User: The target is an archaeal methanol methyltransferase corrinoid protein: MDLESQEDPEELVYRLVPEETHLRKVSEDIVFMRYKDISEDVTSAMEVFSPEEVIEQGLIKGMEIVSELYGRGIYYFPHVMMAADLMDRGLKMCESHLTKERETKGKIVMHVAEGDPHDIGKNIAAVLLKSNGYSIIDLGRDVLMQDVVNAVEKEKPDIVTGTALMTTTMSAFPKIASKLYEKGMEIPFMCAGGAVNRDYVESFPMGIYCVKAADGPDLANRIVTEGWDWKKIRSNWDRIITKNSKMRGE
The starting minibinder is: MTRRERALKFADEMMEKHPDNEEIQKQMSEFKKLINDTDFDYDDDDDDDSFFALLALMVALFF

Predicted structure:
């Protein structure tokens, strides 16, 4: 069956948006980039819900839908960028009303492998993850293996990620994984980039292969909000990553 | 220069600089459509430099 033809984008959005009117409007403003409406709709939602509820159930929910549309190839990078831009506006409004600092879904340390100057894929993944409610500690590019290990020890993240576009730089990933594993830190290690593949990433402990930036939020949500460890992710990888594989040109 | 004008200029420059890059042409074409079809300029008092810096980085993905 051709999964691309099974669900109209409008029907998909309708099914995923909140049922509650105020939260639905906020989510729709994000999904459809309604710059004119977002301030009024967020303000109205906060008259009924706490700022925390509007962030989680309105704004972040909207970005989750954007991430899904992007992963299905319905949305492109400009859609993600503009939705995230609008998300930042809504988030600032809600944060000015918080009684305490907002809790994120979880913390993620990100890097591009030592000797690899490319950071573009990491930046796209970072935008999607941040917009989906994760706190990002971005180490940048050309990051030494020991600096990754040190950052993980210091920050105690829920997930560590790495991107490598060259076969010469991807060799850092098993070393990072081994060092963390030896220290008793079983943290899911999401690995991406054109140099890596599933067999390689699964050849060392904690590795989880990401095909594209859109896989980031799906995997992170399973780990952080559903409590899956890296072994359970690996066992279910095909189901998580390939749910819309025919739309993604597998 | 308005936010919209800056964004359209950026898109045009990328398309002119990379005429044979089909992915840049596709992505910048969609960006221009979105800029024109939305209220992108509405009530913008945020730091535009951060948005455009990130956009420039993401375009480099398609080299």
Where do they meet?

Advisor: Every structure and outcome here is predicted, with nothing measured. The binder's second and third helices cover a hydrophobic target patch formed by Y76, F77, P78, M81 and M82, extending to I120 and I124. The loop between those helices rests on target Y35 and K36, and binder R3 forms a salt bridge with target D85. Each round is compared with the parent, the best design so far.

User: After D47E and L61S, how does binding compare with the start?

Advisor: It is predicted to be better. In helix 3, L61 lies against target F77, I120 and I124. Serine still touches I120 and adds a hydrogen bond to target D119, which may suit this polar edge. Loop position 47 has no steady contact before or after, though neither swap is tested alone. Both carry forward.

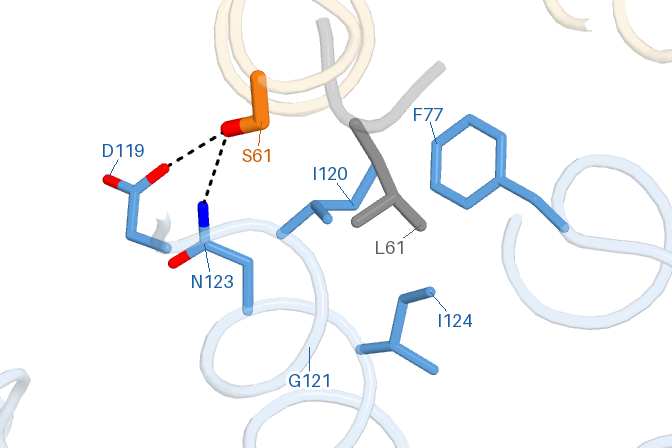
L61S near target F77, D119, I120, N123 and I124, with the old side chain gray, the new one orange and target residues blue. Throughout, dashed lines are the polar contacts of just the one model drawn; some don't hold up in repeat predictions, and the text doesn't count them.

User: Does a variant with R3K, Q27D and D44I gain or lose affinity?

Advisor: It loses a great deal of predicted affinity. K3 keeps the salt bridge to target D85, but I44 gives up the loop's bridge to target R89. In helix 2, Q27 hydrogen-bonds to the backbone of target F77; aspartate, with no side-chain donor, only rests against F77 and P78. Either loss could matter, and the parent stays.

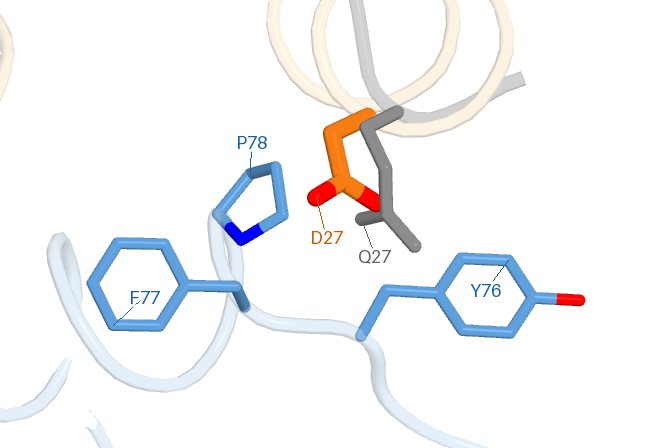
Q27D beside target Y76, F77 and P78.

User: What would you expect Q27K, E30T and F62E to do to binding strength?

Advisor: Probably weaken it severely, so they are dropped. In the parent, Q27 bonds to target F77, E30 leans on target Y76, and F62 covers target F77 and I120. The variant cannot be placed reliably, so it is only an inference that new charges beside this hydrophobic patch hurt.

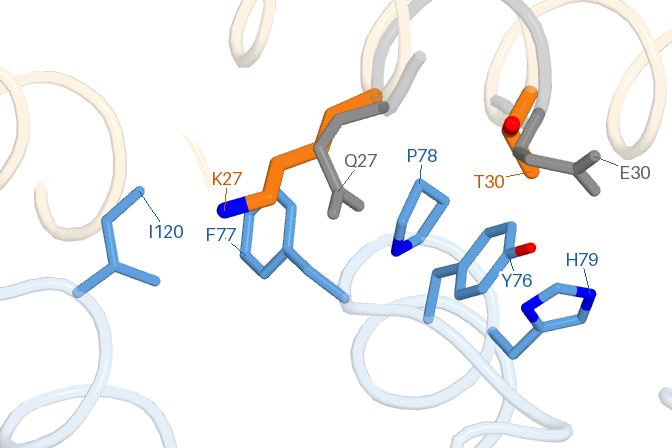
Q27K and E30T with target Y76, F77, P78, H79 and I120.

User: Would Q27N, L55M and F62L make the binder better?

Advisor: Probably, yes, by the predictions. N27 lacks glutamine's backbone hydrogen bond but nestles against target Y76, F77 and P78. M55 keeps the contacts with target F77 and M81, and L62 those with F77 and I120. Binder E30 and I35 also reach target H79 and M82, respectively. A closer fit is plausible, but no single swap can take credit. All three enter the parent.

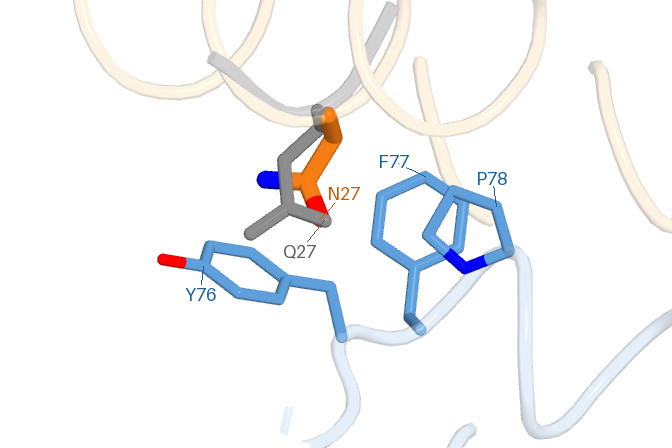
Q27N beside target Y76, F77 and P78.

User: True or false: S61A would boost affinity.

Advisor: False; predicted affinity goes down. In this parent, S61 hydrogen-bonds to target D119 and N123. Alanine still touches target D119 and I120 but makes neither bond, and binder I35 and T38 lose touch with target M82. The hydroxyl appears to matter, and serine stays.

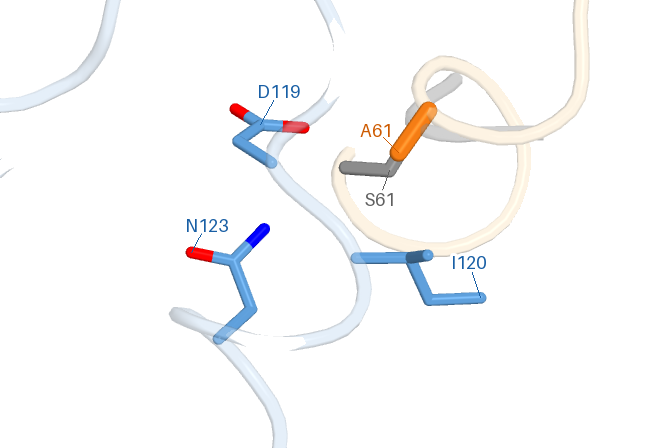
S61A with target D119, I120 and N123.

User: Following L57K, how does the binder compare with the parent?

Advisor: It binds better in the model. L57, in helix 3, rests on target N123, whereas lysine reaches target D138 and forms a salt bridge. Binder N27 also gains a hydrogen bond to the backbone of target F77. These gains seem to outweigh the like charge of nearby target K122. K57 carries forward.

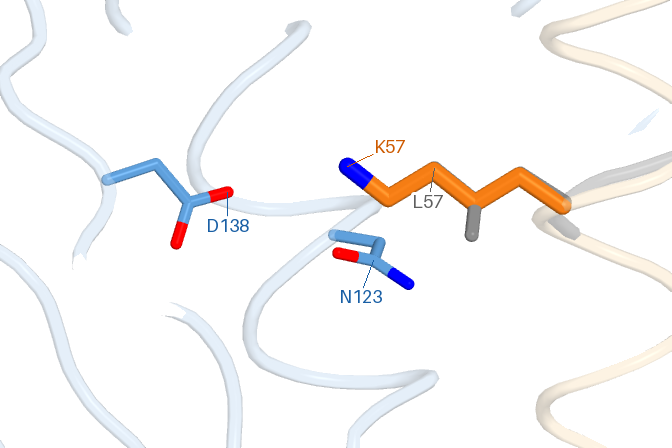
L57K with target N123 and D138.

User: Does the Y42K variant gain or lose affinity?

Advisor: It loses predicted affinity. The loop's Y42 lies against target Y35 and K36, with a backbone hydrogen bond to target R89. Lysine holds no lasting contact, and binder T38 leaves target M82, although K57 picks up target N123. The ring may help seat the loop, and the parent keeps it.

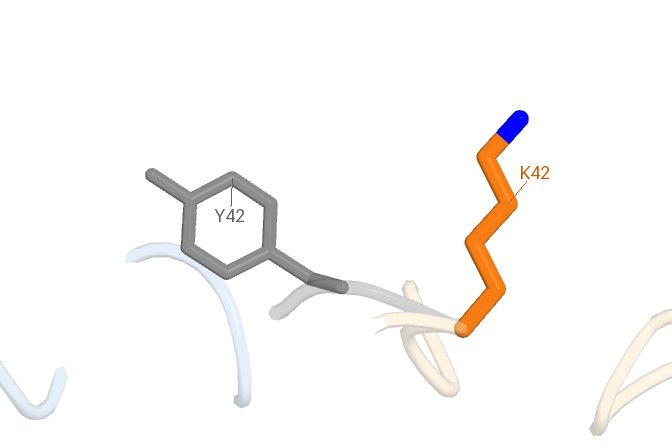
Y42K, with the old binder laid onto the new pose and no target residue close enough to draw.

User: What would you expect from Y42K combined with E30I and L54G?

Advisor: Probably no real change in binding. I30 keeps target Y76 and trades H79 for P78. K42 only grazes target R89, and G54 retains little of leucine's contact with target M81. The contacts don't explain why the cost of Y42K disappears, but the tyrosine seems dispensable in some settings. The parent stands.

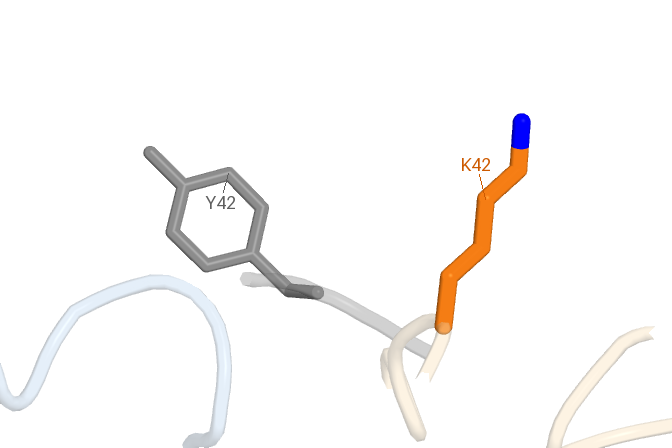
Y42K in this combination, with the old binder laid onto the new pose and no target residue near enough to show.

User: Would M55Y make the binder better?

Advisor: Probably not; predicted binding is far worse. Tyrosine touches target F77 and M81, as methionine does. However, binder N27 loses target Y76 and its bond to F77, and binder M28 also loses F77. A bulky, rigid ring on helix 3 may crowd this spot and disturb helix 2. M55 stays.

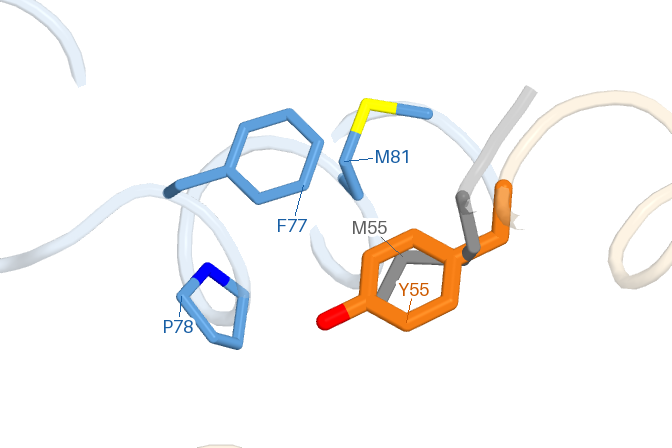
M55Y with target F77, P78 and M81.

User: True or false: E30I, D43G and M58L would boost affinity.

Advisor: False; computed affinity stays level. Like methionine, L58 meets target F77, M81, I120, N123 and I124, suggesting that either can fill this space. Loop position 43 merely brushes target R89 either way. I30 again exchanges target H79 for P78, and binder N27 loses its hydrogen bond. None of the swaps is kept.

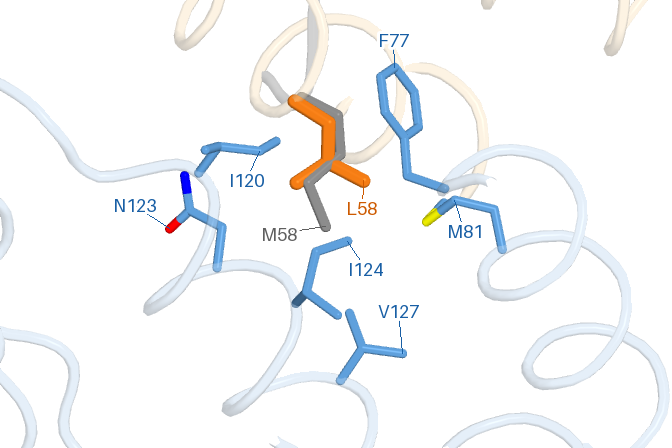
M58L among target F77, M81, I120, N123, I124 and V127.

User: After E30D, E47D and M55V, how does binding compare with the parent?

Advisor: It is predicted to be much worse, so the parent remains. There, E30 touches target Y76 and H79, E47 now forms a salt bridge with target K92, and M55 covers target F77 and M81. Each swap shortens a side chain, and valine also suits helices less well. With no dependable structure for the variant, the cause stays uncertain.

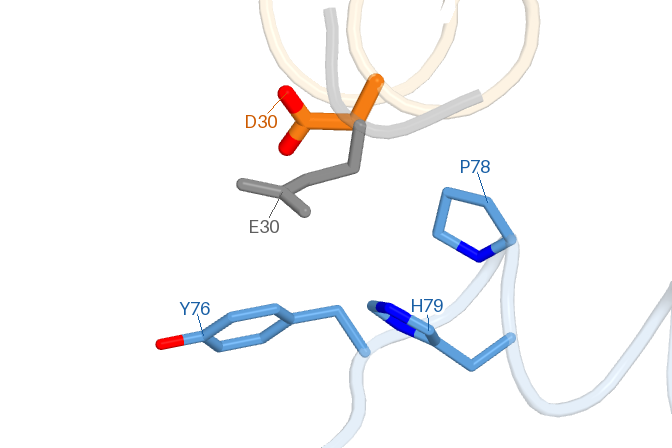
E30D with target Y76, P78 and H79.

User: Does the binder gain or lose affinity with E30I, F31L and L54K?

Advisor: Neither; modelled affinity is about the same. L31 keeps phenylalanine's contacts with target P78 and M82, and I30 shifts from target H79 to P78. K54 trades packing against target M81 for a salt bridge with D88, perhaps offsetting binder N27's lost hydrogen bond and contact with target Y76. The parent is unchanged.

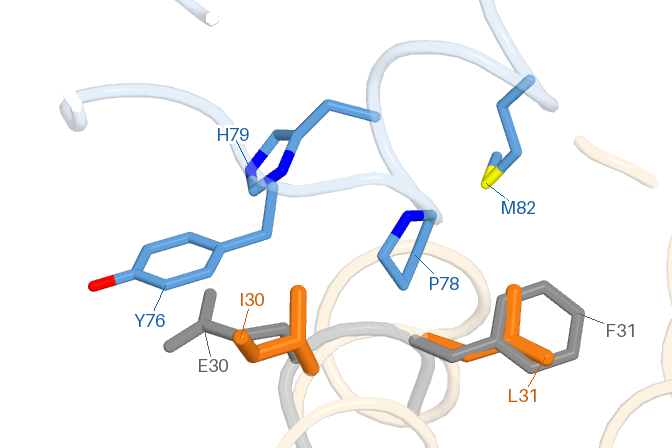
E30I and F31L with target Y76, P78, H79 and M82.

User: What would you expect from just E30I and M58L?

Advisor: Probably no effect on binding. I30 again sits on target Y76 and P78, while L58 keeps methionine's partners except target I124. Binder N27 loosens its hold, but K57 and V59 gain target N123 and F77, respectively. Both swaps look tolerated, and neither carries forward.

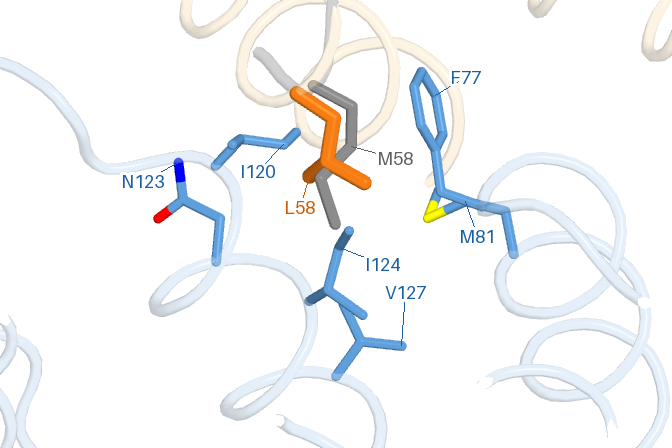
M58L with target F77, M81, I120, N123, I124 and V127.

User: Would E30R, L34D and D45Q make the binder better?

Advisor: Probably not; the prediction is far worse and gives no trustworthy placement. In the parent, L34 sits among target M33, P78, H79 and M82, E30 touches target Y76 and H79, and D45 hardly reaches target R89. Burying a charge at binder position 34 is a likely problem, though this round doesn't isolate it. All three are dropped.

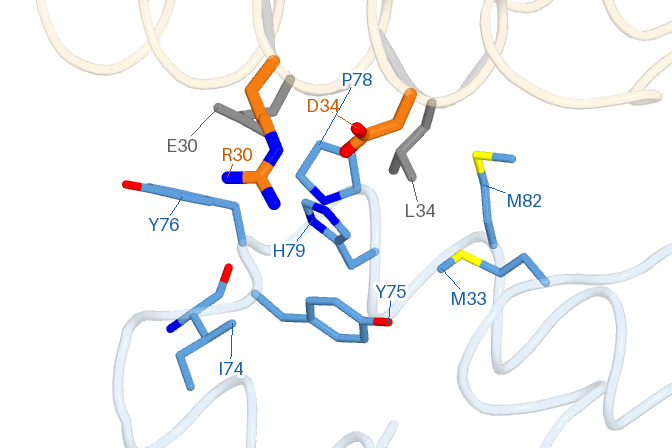
L34D and E30R laid onto the parent's pose, near target M33, Y76, P78, H79 and M82.

User: True or false: F31A, D39I and Y42F would boost affinity.

Advisor: False; predicted affinity falls sharply. The parent's F31 covers target P78 and M82, D39 touches target K36, and Y42 lies on target Y35 and K36. The new contacts are too uncertain to describe. Alanine could leave a hollow at position 31, but the loop swaps may contribute too. The parent stays.

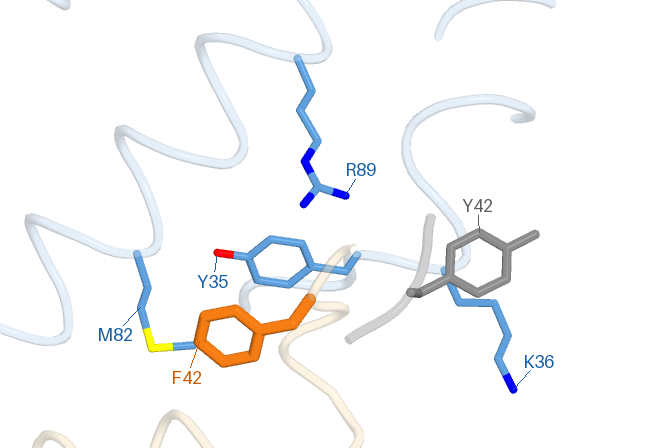
Y42F laid onto the parent's pose, with target Y35, K36, M82 and R89.

User: Which design is best overall?

Advisor: The one carrying Q27N, D47E, L55M, L57K, L61S and F62L. It is predicted to bind far better than the start, with a confidently modelled interface.
Its sequence is: MTRRERALKFADEMMEKHPDNEEIQKNMSEFKKLINDTDFDYDDDDEDDSFFALMAKMVASLF

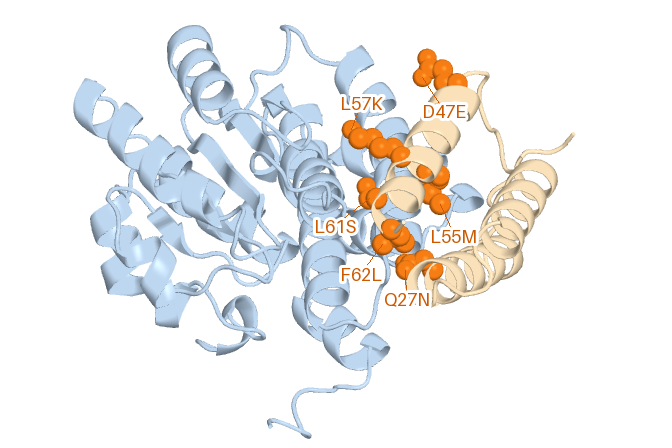
The final complex, with the target pale blue, the binder pale orange and side chains that differ from the start as orange spheres.

User: What does this target want from a binder?

Advisor: The predictions favor a hydrophobic center with polar partners at its edge. Binder F31, L34, F51, M55, M58 and L62 cover the patch around target F77, P78, M81, M82 and I120, with a neutral amide at binder position 27 alongside. Leucine appears acceptable at 31 and 58, as does isoleucine at 30, and 54 looks permissive.

Single swaps give the clearest preferences: a hydroxyl at 61 for target D119 and N123, a positive charge at 57 for target D138, and flexible methionine over tyrosine at 55. Tyrosine is favored over lysine at 42, though that depends on context.

Combined swaps suggest, less firmly, avoiding charges at binder positions 27, 34 and 62, and much smaller side chains at 31 and 55.